Scientist: The surface this nanobody covers is a patch of helix, strand and loop on the bifunctional adenosylcobinamide kinase/adenosylcobinamide-phosphate guanylyltransferase of Metabacillus fastidiosus.

The target sequence is: MHFVCGGAFQGKKKWVKSFYKLDDEQCRCFNGYSELVFPDLSSCNGIVIIEGIEMMIQSFGSVNARQEFRSILEQWMDWILSSVQNKLIIIGCEIGMGIVPLEKENRVWRDIVGWCYQDIAARASRVDKVWCGLAERLK

The starting nanobody, numbered sequentially along its chain, is: QLQLVESGGGLVQAGGSMRLSCAASRNIRGDIVGWHRQAPGKQRELVAKIDPVGTAYADSVKGRFTISRDNTKNTVYLQMNSLKVEDTAVYYCAAFGIRRFKVYWGQGTQVTVSS

A model of the two together, with the target as the first chain:
């Protein structure tokens, strides 16, 4: 599993496609800004890119979101091992860098996403931060 | 267009160690490579895989098996330690070329673990 993070509009998806030398036909892409639903990968084969993971996490609400997300991560890790073809790339926007929330609800959301990012990073084989189209490997 | 040749199988006593090799006919640096096994009467299962960014293991082999890659020899290894009778199977190497979108299989090598 590869986790790619960075601020909004930093070219994260473009960097991922360049790093793996992928065209649009060689991967299945899911976008949390288009659909607030965690994809069921059991019907997928090959390379999956999930972007906007922060928006999908928001769909859980605040009470059990971290534990619900950990359950999703376990299912995705099982999917990765179900076939030699399966590879997962998760792209997330860094919430704490571009937005200073004034309301408590926005601070709670920010904390939940941060905790979920820690859970992704702990399970990922590689973590990169992308800034202005350039990547720094963190793990 | 890609040929995979497994070697290193044979007979080993329970608790012993064995190393399998998967030699590729071309550079596989960008590929996903997996070791699979099929015991008699069982489905083929993926036990370990490696790609450019990391490795993954089935729970049944975690801590006992290690997959590694030598890119100078175009070879992927499976180091098997603390072998159990349940590890007896034909072991197959497979490679997935991301740009080719195709899986290539080796012929398999027999591993037999005796008590």
């Amino acid at each position: 599993m590869h986790f790619v993070c960075g601020g909004a509009f930093q070219g994260k998806k473009k960097w991922v496609k360049s790093f793996y030398k992928l065209d649009d036909e060689q991967c299945r892409c899911f976008n949390g800004y288009s659909e607030l639903v965690f994809p069921d990968l059991s019907s997928c084969n090959g390379i999956v890119i999930i972007e906007g993971i922060e928006m999908m996490i928001q769909s859980f609400g605040s009470v059990n979101a971290r534990q619900e997300f950990r359950s999703i991560l376990e299912q995705w890790m099982d999917w990765i091992l179900s076939s030699v073809q399966n590879k997962l790339i998760i792209i997330g926007c860094e919430i704490g860098m571009g937005i200073v929330p004034l309301e408590k609800e926005n601070r709670v959301w920010r904390d939940i996403v941060g905790w979920c990012y820690q859970d992704i990073a702990a399970r990922a084989s590689r973590v990169d931060k992308v800034w202005c189209g350039l990547a720094e490997r963190l793990k | 267009q890609l040929q995979l040749v497994e070697s290193g199988g044979g007979l080993v006593q329970a608790g012993g160690s064995m190393r399998l090799s998967c030699a590729a006919s071309r550079n596989i640096r960008g590929d996903i490579v997996g070791w699979h096994r099929q015991a008699p009467g069982k489905q083929r299962e993926l036990v370990a895989k490696i790609d450019p960014v990391g490795t993954a293991y089935a729970d049944s082999v975690k801590g006992r098996f290690t997959i590694s890659r030598d890119n100078t020899k175009n070879t992927v290894y499976l180091q098997m330690n603390s072998l159990k009778v349940e590890d007896t199977a034909v072991y197959y190497c497979a490679a997935f070329g991301i740009r080719r979108f195709k899986v290539y299989w080796g012929q398999g090598t027999q591993v037999t673990v005796s008590s």

Colleague: The structures and all changes in binding are predictions, not measurements.

Scientist: In the nanobody's CDR2, V53 rests against the target's F19 and R126. What does V53S do?

Colleague: Predicted binding is essentially unchanged, so valine stays. Serine touches target H2 and R126 and hydrogen bonds to Y20 and K87, with a backbone hydrogen bond to S125. Binder P52 gains contact with target F19, but binder L46 and R99 lose target S83 and K21, respectively. The gains and losses may cancel.

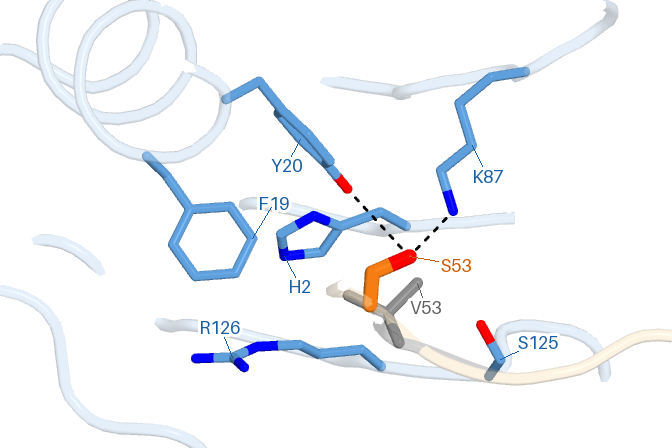
V53S near target H2, F19, Y20, K87, S125 and R126, with the old side chain gray, the new one orange and target residues blue. Dashes in these pictures mark polar contacts in a single prediction; only those that persist from model to model count as bonds in the text.

Scientist: K49 in CDR2 touches target I80 and hydrogen bonds to the backbone of I80, S83 and N86. How does K49Q fare?

Colleague: It ranks far lower, and no reliable bound arrangement emerges. Lysine's charged tip can donate to several backbone carbonyls at once, which the shorter, neutral glutamine probably cannot match.

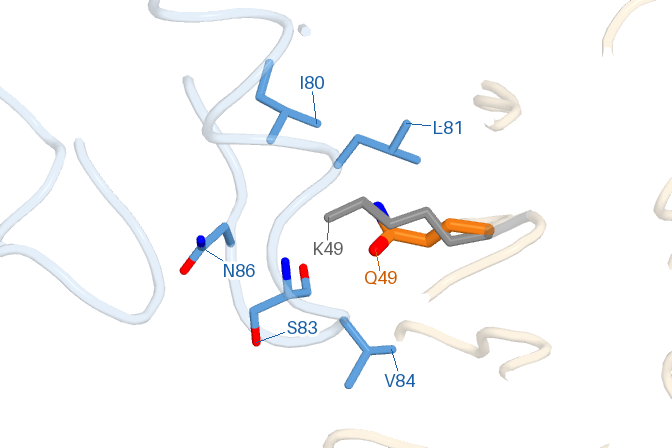
K49Q beside target I80, L81, S83, V84 and N86.

Scientist: F96 in CDR3 lies against target Q85. What about F96R?

Colleague: The calculation strongly disfavors it and cannot place the nanobody with confidence. A flexible, charged side chain may be a poor replacement for a flat, nonpolar ring here.

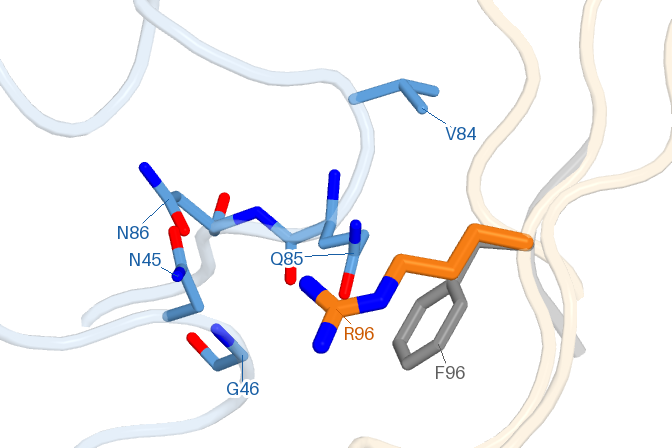
F96R with target N45, G46, V84, Q85 and N86.

Scientist: P52 in CDR2 has no consistent contact with the target. What happens with P52I?

Colleague: Predicted affinity is higher, and this variant becomes the best design so far. Isoleucine reaches target F19 and Y20, plausibly burying nonpolar surface against these aromatic helix residues.

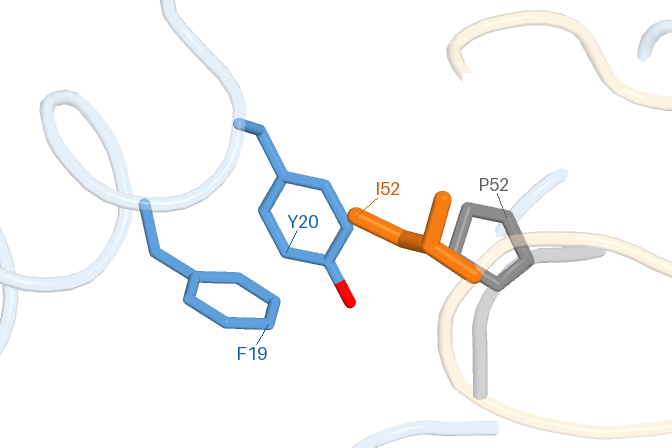
P52I beside target F19 and Y20.

Scientist: With I52 in place, binder F96 touches target V84 and Q85. And F96S?

Colleague: Predicted binding is greatly reduced, with no dependable pose. The small, polar serine would probably leave much of the ring's space empty.

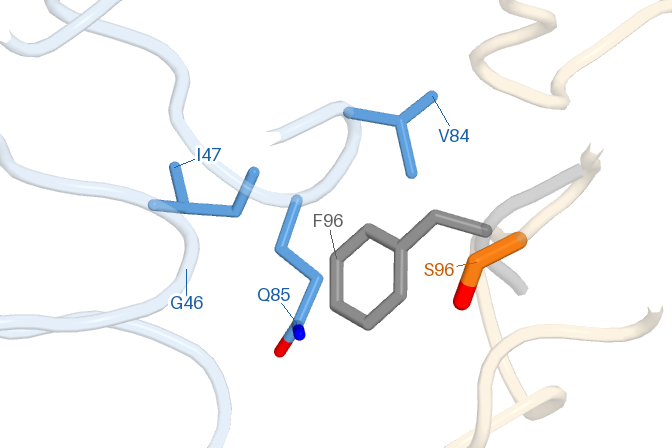
F96S near target G46, I47, V84 and Q85.

Scientist: What if F96M puts methionine against that same target pair?

Colleague: That also ranks far lower, and the binding geometry is uncertain. Methionine is nonpolar, so hydrophobicity alone seems insufficient, and the ring's shape or rigidity may matter.

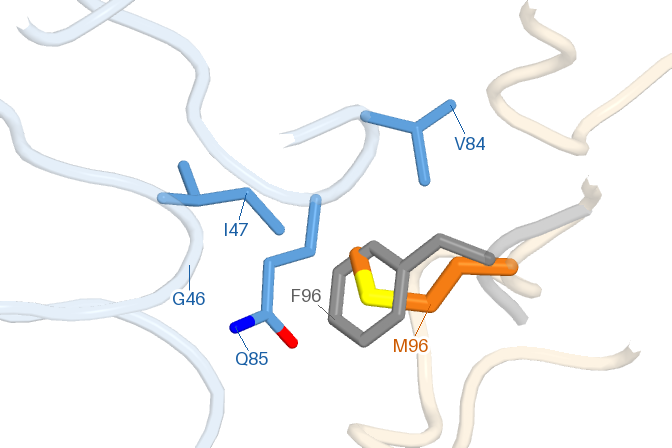
F96M with target G46, I47, V84 and Q85.

Scientist: G30 in CDR1 makes no lasting target contact. How does G30D compare?

Colleague: It is predicted to be beneficial and joins I52 in the best design so far. Aspartate forms a salt bridge with K21 in a target loop, and that charge pairing likely explains the gain.

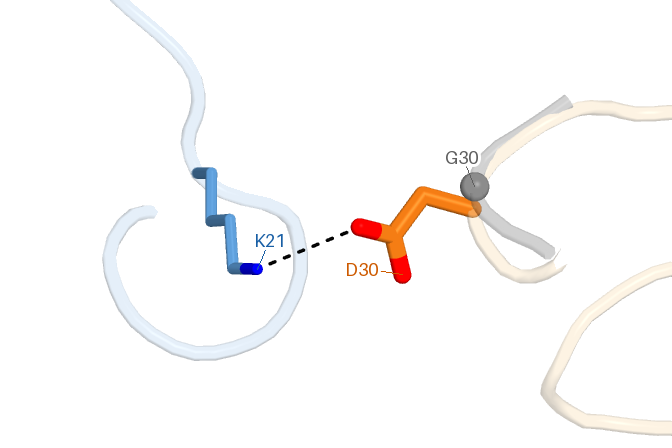
G30D beside target K21.

Scientist: In this design, binder F96 contacts target Q85. What does F96R do here?

Colleague: It is again strongly disfavored by the calculation, leaving no trustworthy pose. The added contacts in CDR1 and CDR2 apparently cannot make up for replacing the ring.

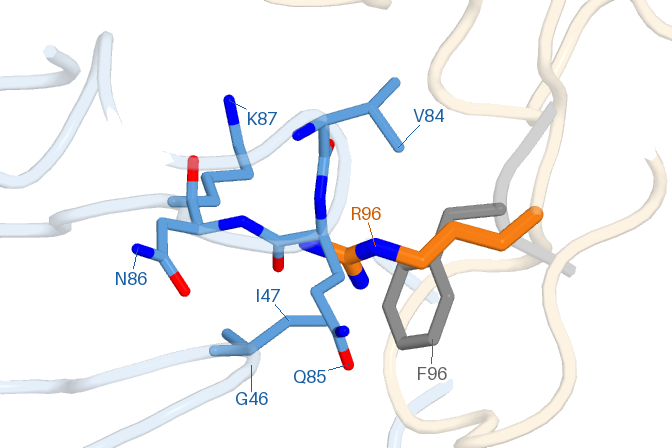
F96R among target G46, I47, V84, Q85, N86 and K87.

Scientist: I32 in CDR1 sits against target V84 and K87. What about I32T?

Colleague: Predicted affinity is lower. Threonine keeps the contact with V84 but loses K87, perhaps because it offers less hydrocarbon to lie along the lysine.

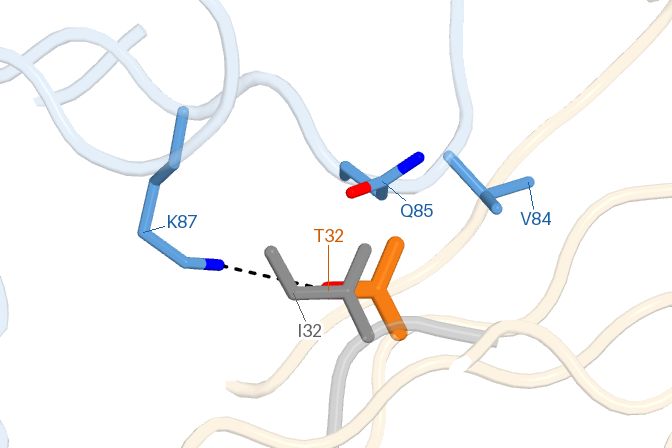
I32T near target V84, Q85 and K87.

Scientist: V103 in CDR3 touches target V84 and Q85. How does V103F rank?

Colleague: Far lower. Phenylalanine touches the same two residues, and binder I32 gains contact with target Q85, so the contacts do not explain the drop. The ring may be too bulky to fit comfortably.

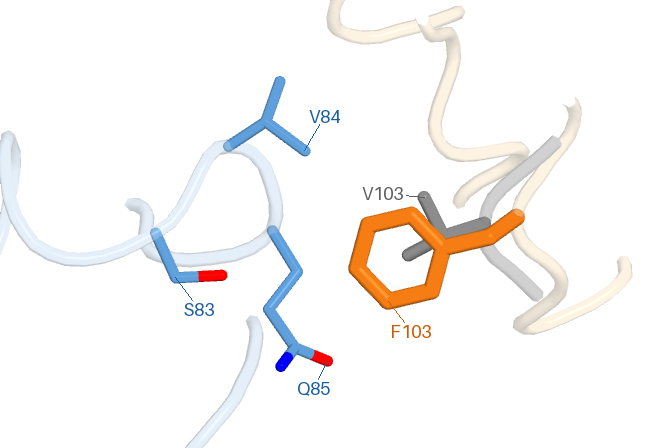
V103F beside target S83, V84 and Q85.

Scientist: Back at binder I32, against target V84 and K87, what does I32Q do?

Colleague: It is predicted to be deleterious. Glutamine hydrogen bonds to the backbone of target V84 and Q85, and both touches and hydrogen bonds to K87. Binder R99 also gains a hydrogen bond to target K21's backbone, and binder F101 meets target Q26. The new bonds may not repay the cost of stripping water from an amide. Together with threonine, this suggests a preference for a nonpolar side chain.

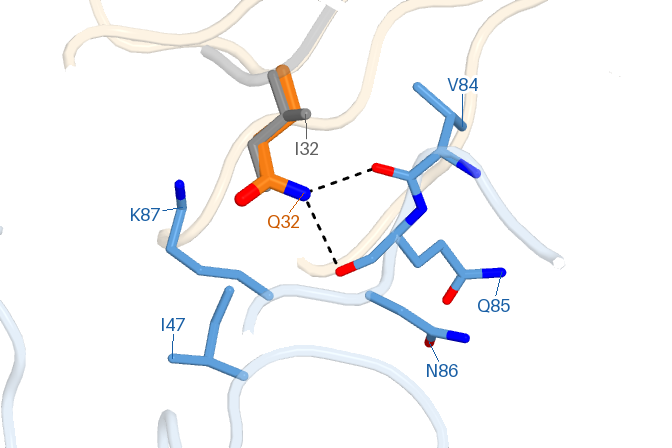
I32Q with target I47, V84, Q85, N86 and K87.

Scientist: And V103A, at the binder valine next to target V84 and Q85?

Colleague: Predicted binding is sharply reduced. Alanine holds no steady contact, although binder I32 picks up target Q85. Since both a larger and a smaller residue rank far lower, this site seems to suit something of valine's size.

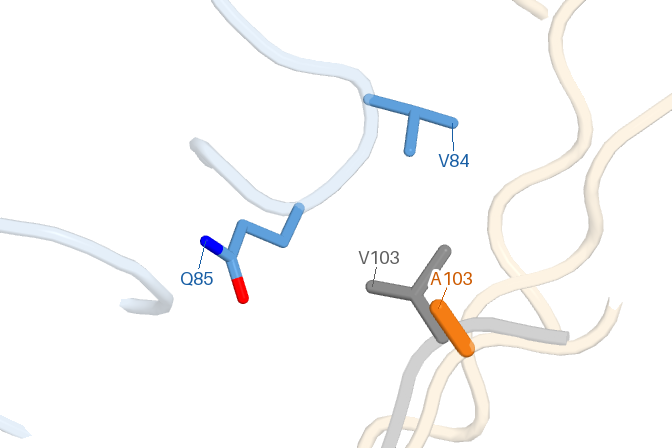
V103A near target V84 and Q85.

Scientist: D51 in CDR2 forms a salt bridge with target K87. What is the effect of D51E?

Colleague: The variant ranks lower. Glutamate keeps the bridge and lies against K87, so no lost contact accounts for this. Its extra methylene may add strain or flexibility.

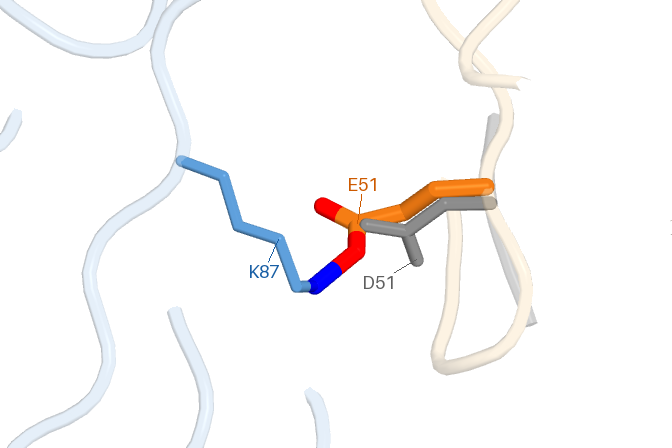
D51E beside target K87.

Scientist: How about F96N, where the binder's ring meets target Q85?

Colleague: Predicted affinity is much lower, and the nanobody has no convincing placement. A short, polar amide probably cannot supply the ring's broad packing surface.

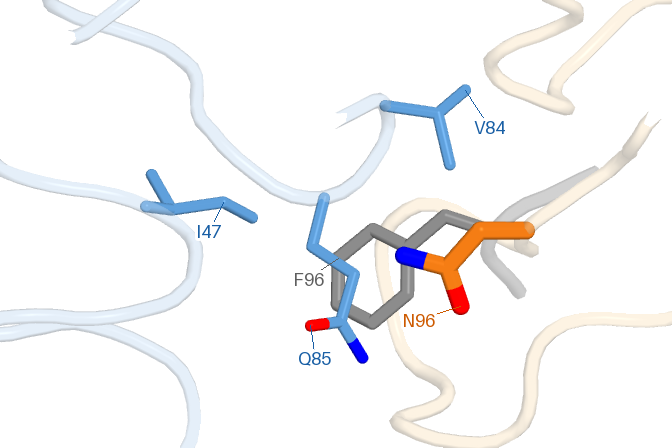
F96N near target I47, V84 and Q85.

Scientist: With D30 and I52 present, binder V53 touches target H2, F19, Y20 and R126. What does V53S do in this setting?

Colleague: It is favored by the calculation and becomes the best design so far. Serine touches target H2, Y20 and R126, hydrogen bonds to Y20 and K87, and makes a backbone hydrogen bond to S125. Binder D30 now also packs against target K21, while binder R29 brings a like charge near that lysine.

This substitution was predicted to be neutral earlier, with the same hydrogen bonds. Perhaps they pay off now because binder I52 covers target F19 and no contacts are lost elsewhere. Both I52 and D30 have arrived since then, so neither can be singled out as the cause.

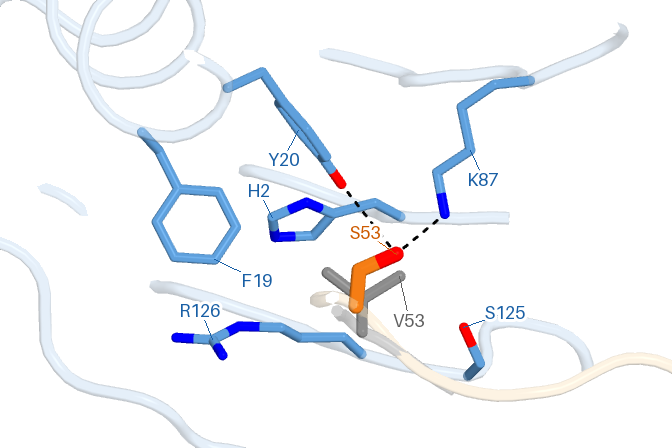
V53S among target H2, F19, Y20, K87, S125 and R126.

Scientist: Binder F96 now contacts target G46, V84 and Q85. How does F96N fare alongside S53?

Colleague: It is predicted to be strongly deleterious. Asparagine still touches V84 and Q85 but misses G46. Binder K49 loses target V84, while binder I98 and R99 gain target Y20 and Q26, respectively. Those additions apparently cannot replace the aromatic packing.

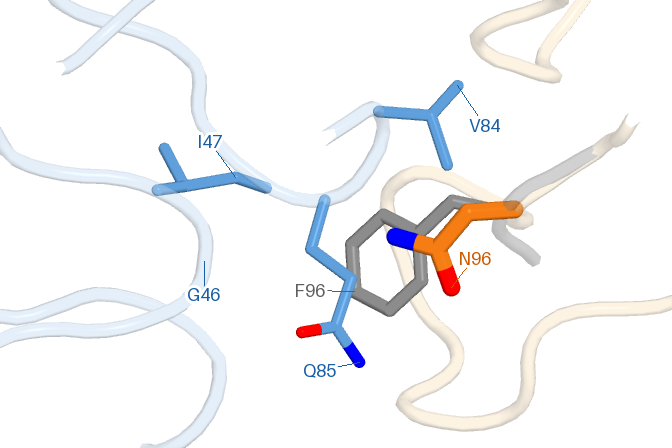
F96N with target G46, I47, V84 and Q85.

Scientist: Which design ranks highest overall?

Colleague: The one carrying G30D, P52I and V53S. It ranks far higher than the start, and its interface is predicted with confidence.

Its sequence is: QLQLVESGGGLVQAGGSMRLSCAASRNIRDDIVGWHRQAPGKQRELVAKIDISGTAYADSVKGRFTISRDNTKNTVYLQMNSLKVEDTAVYYCAAFGIRRFKVYWGQGTQVTVSS

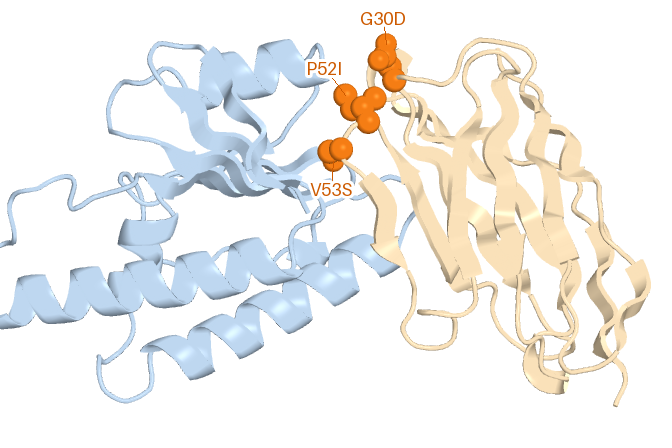
The whole final complex, with the target pale blue, the binder pale orange and the side chains of binder D30, I52 and S53 as orange spheres.

Scientist: So what does this target want from a binder?

Colleague: The predictions favor close, nonpolar packing around the target's V84 and Q85 loop, with phenylalanine at binder position 96, valine at 103 and isoleucine at 32. They also favor lysine at 49 to bond with the target backbone, and aspartates at 51 and 30 to pair with target K87 and K21. Near target F19 and Y20, they prefer isoleucine at binder position 52 and, once I52 and D30 are present, a small hydrogen-bonding serine at 53.

They weigh most heavily against removing the binder's ring at 96, resizing 103 or exchanging lysine for glutamine at 49, and also against making 32 polar or lengthening the acid at 51. Extra contacts alone do not ensure higher predicted affinity, since each side chain also has to suit its site in size and chemistry.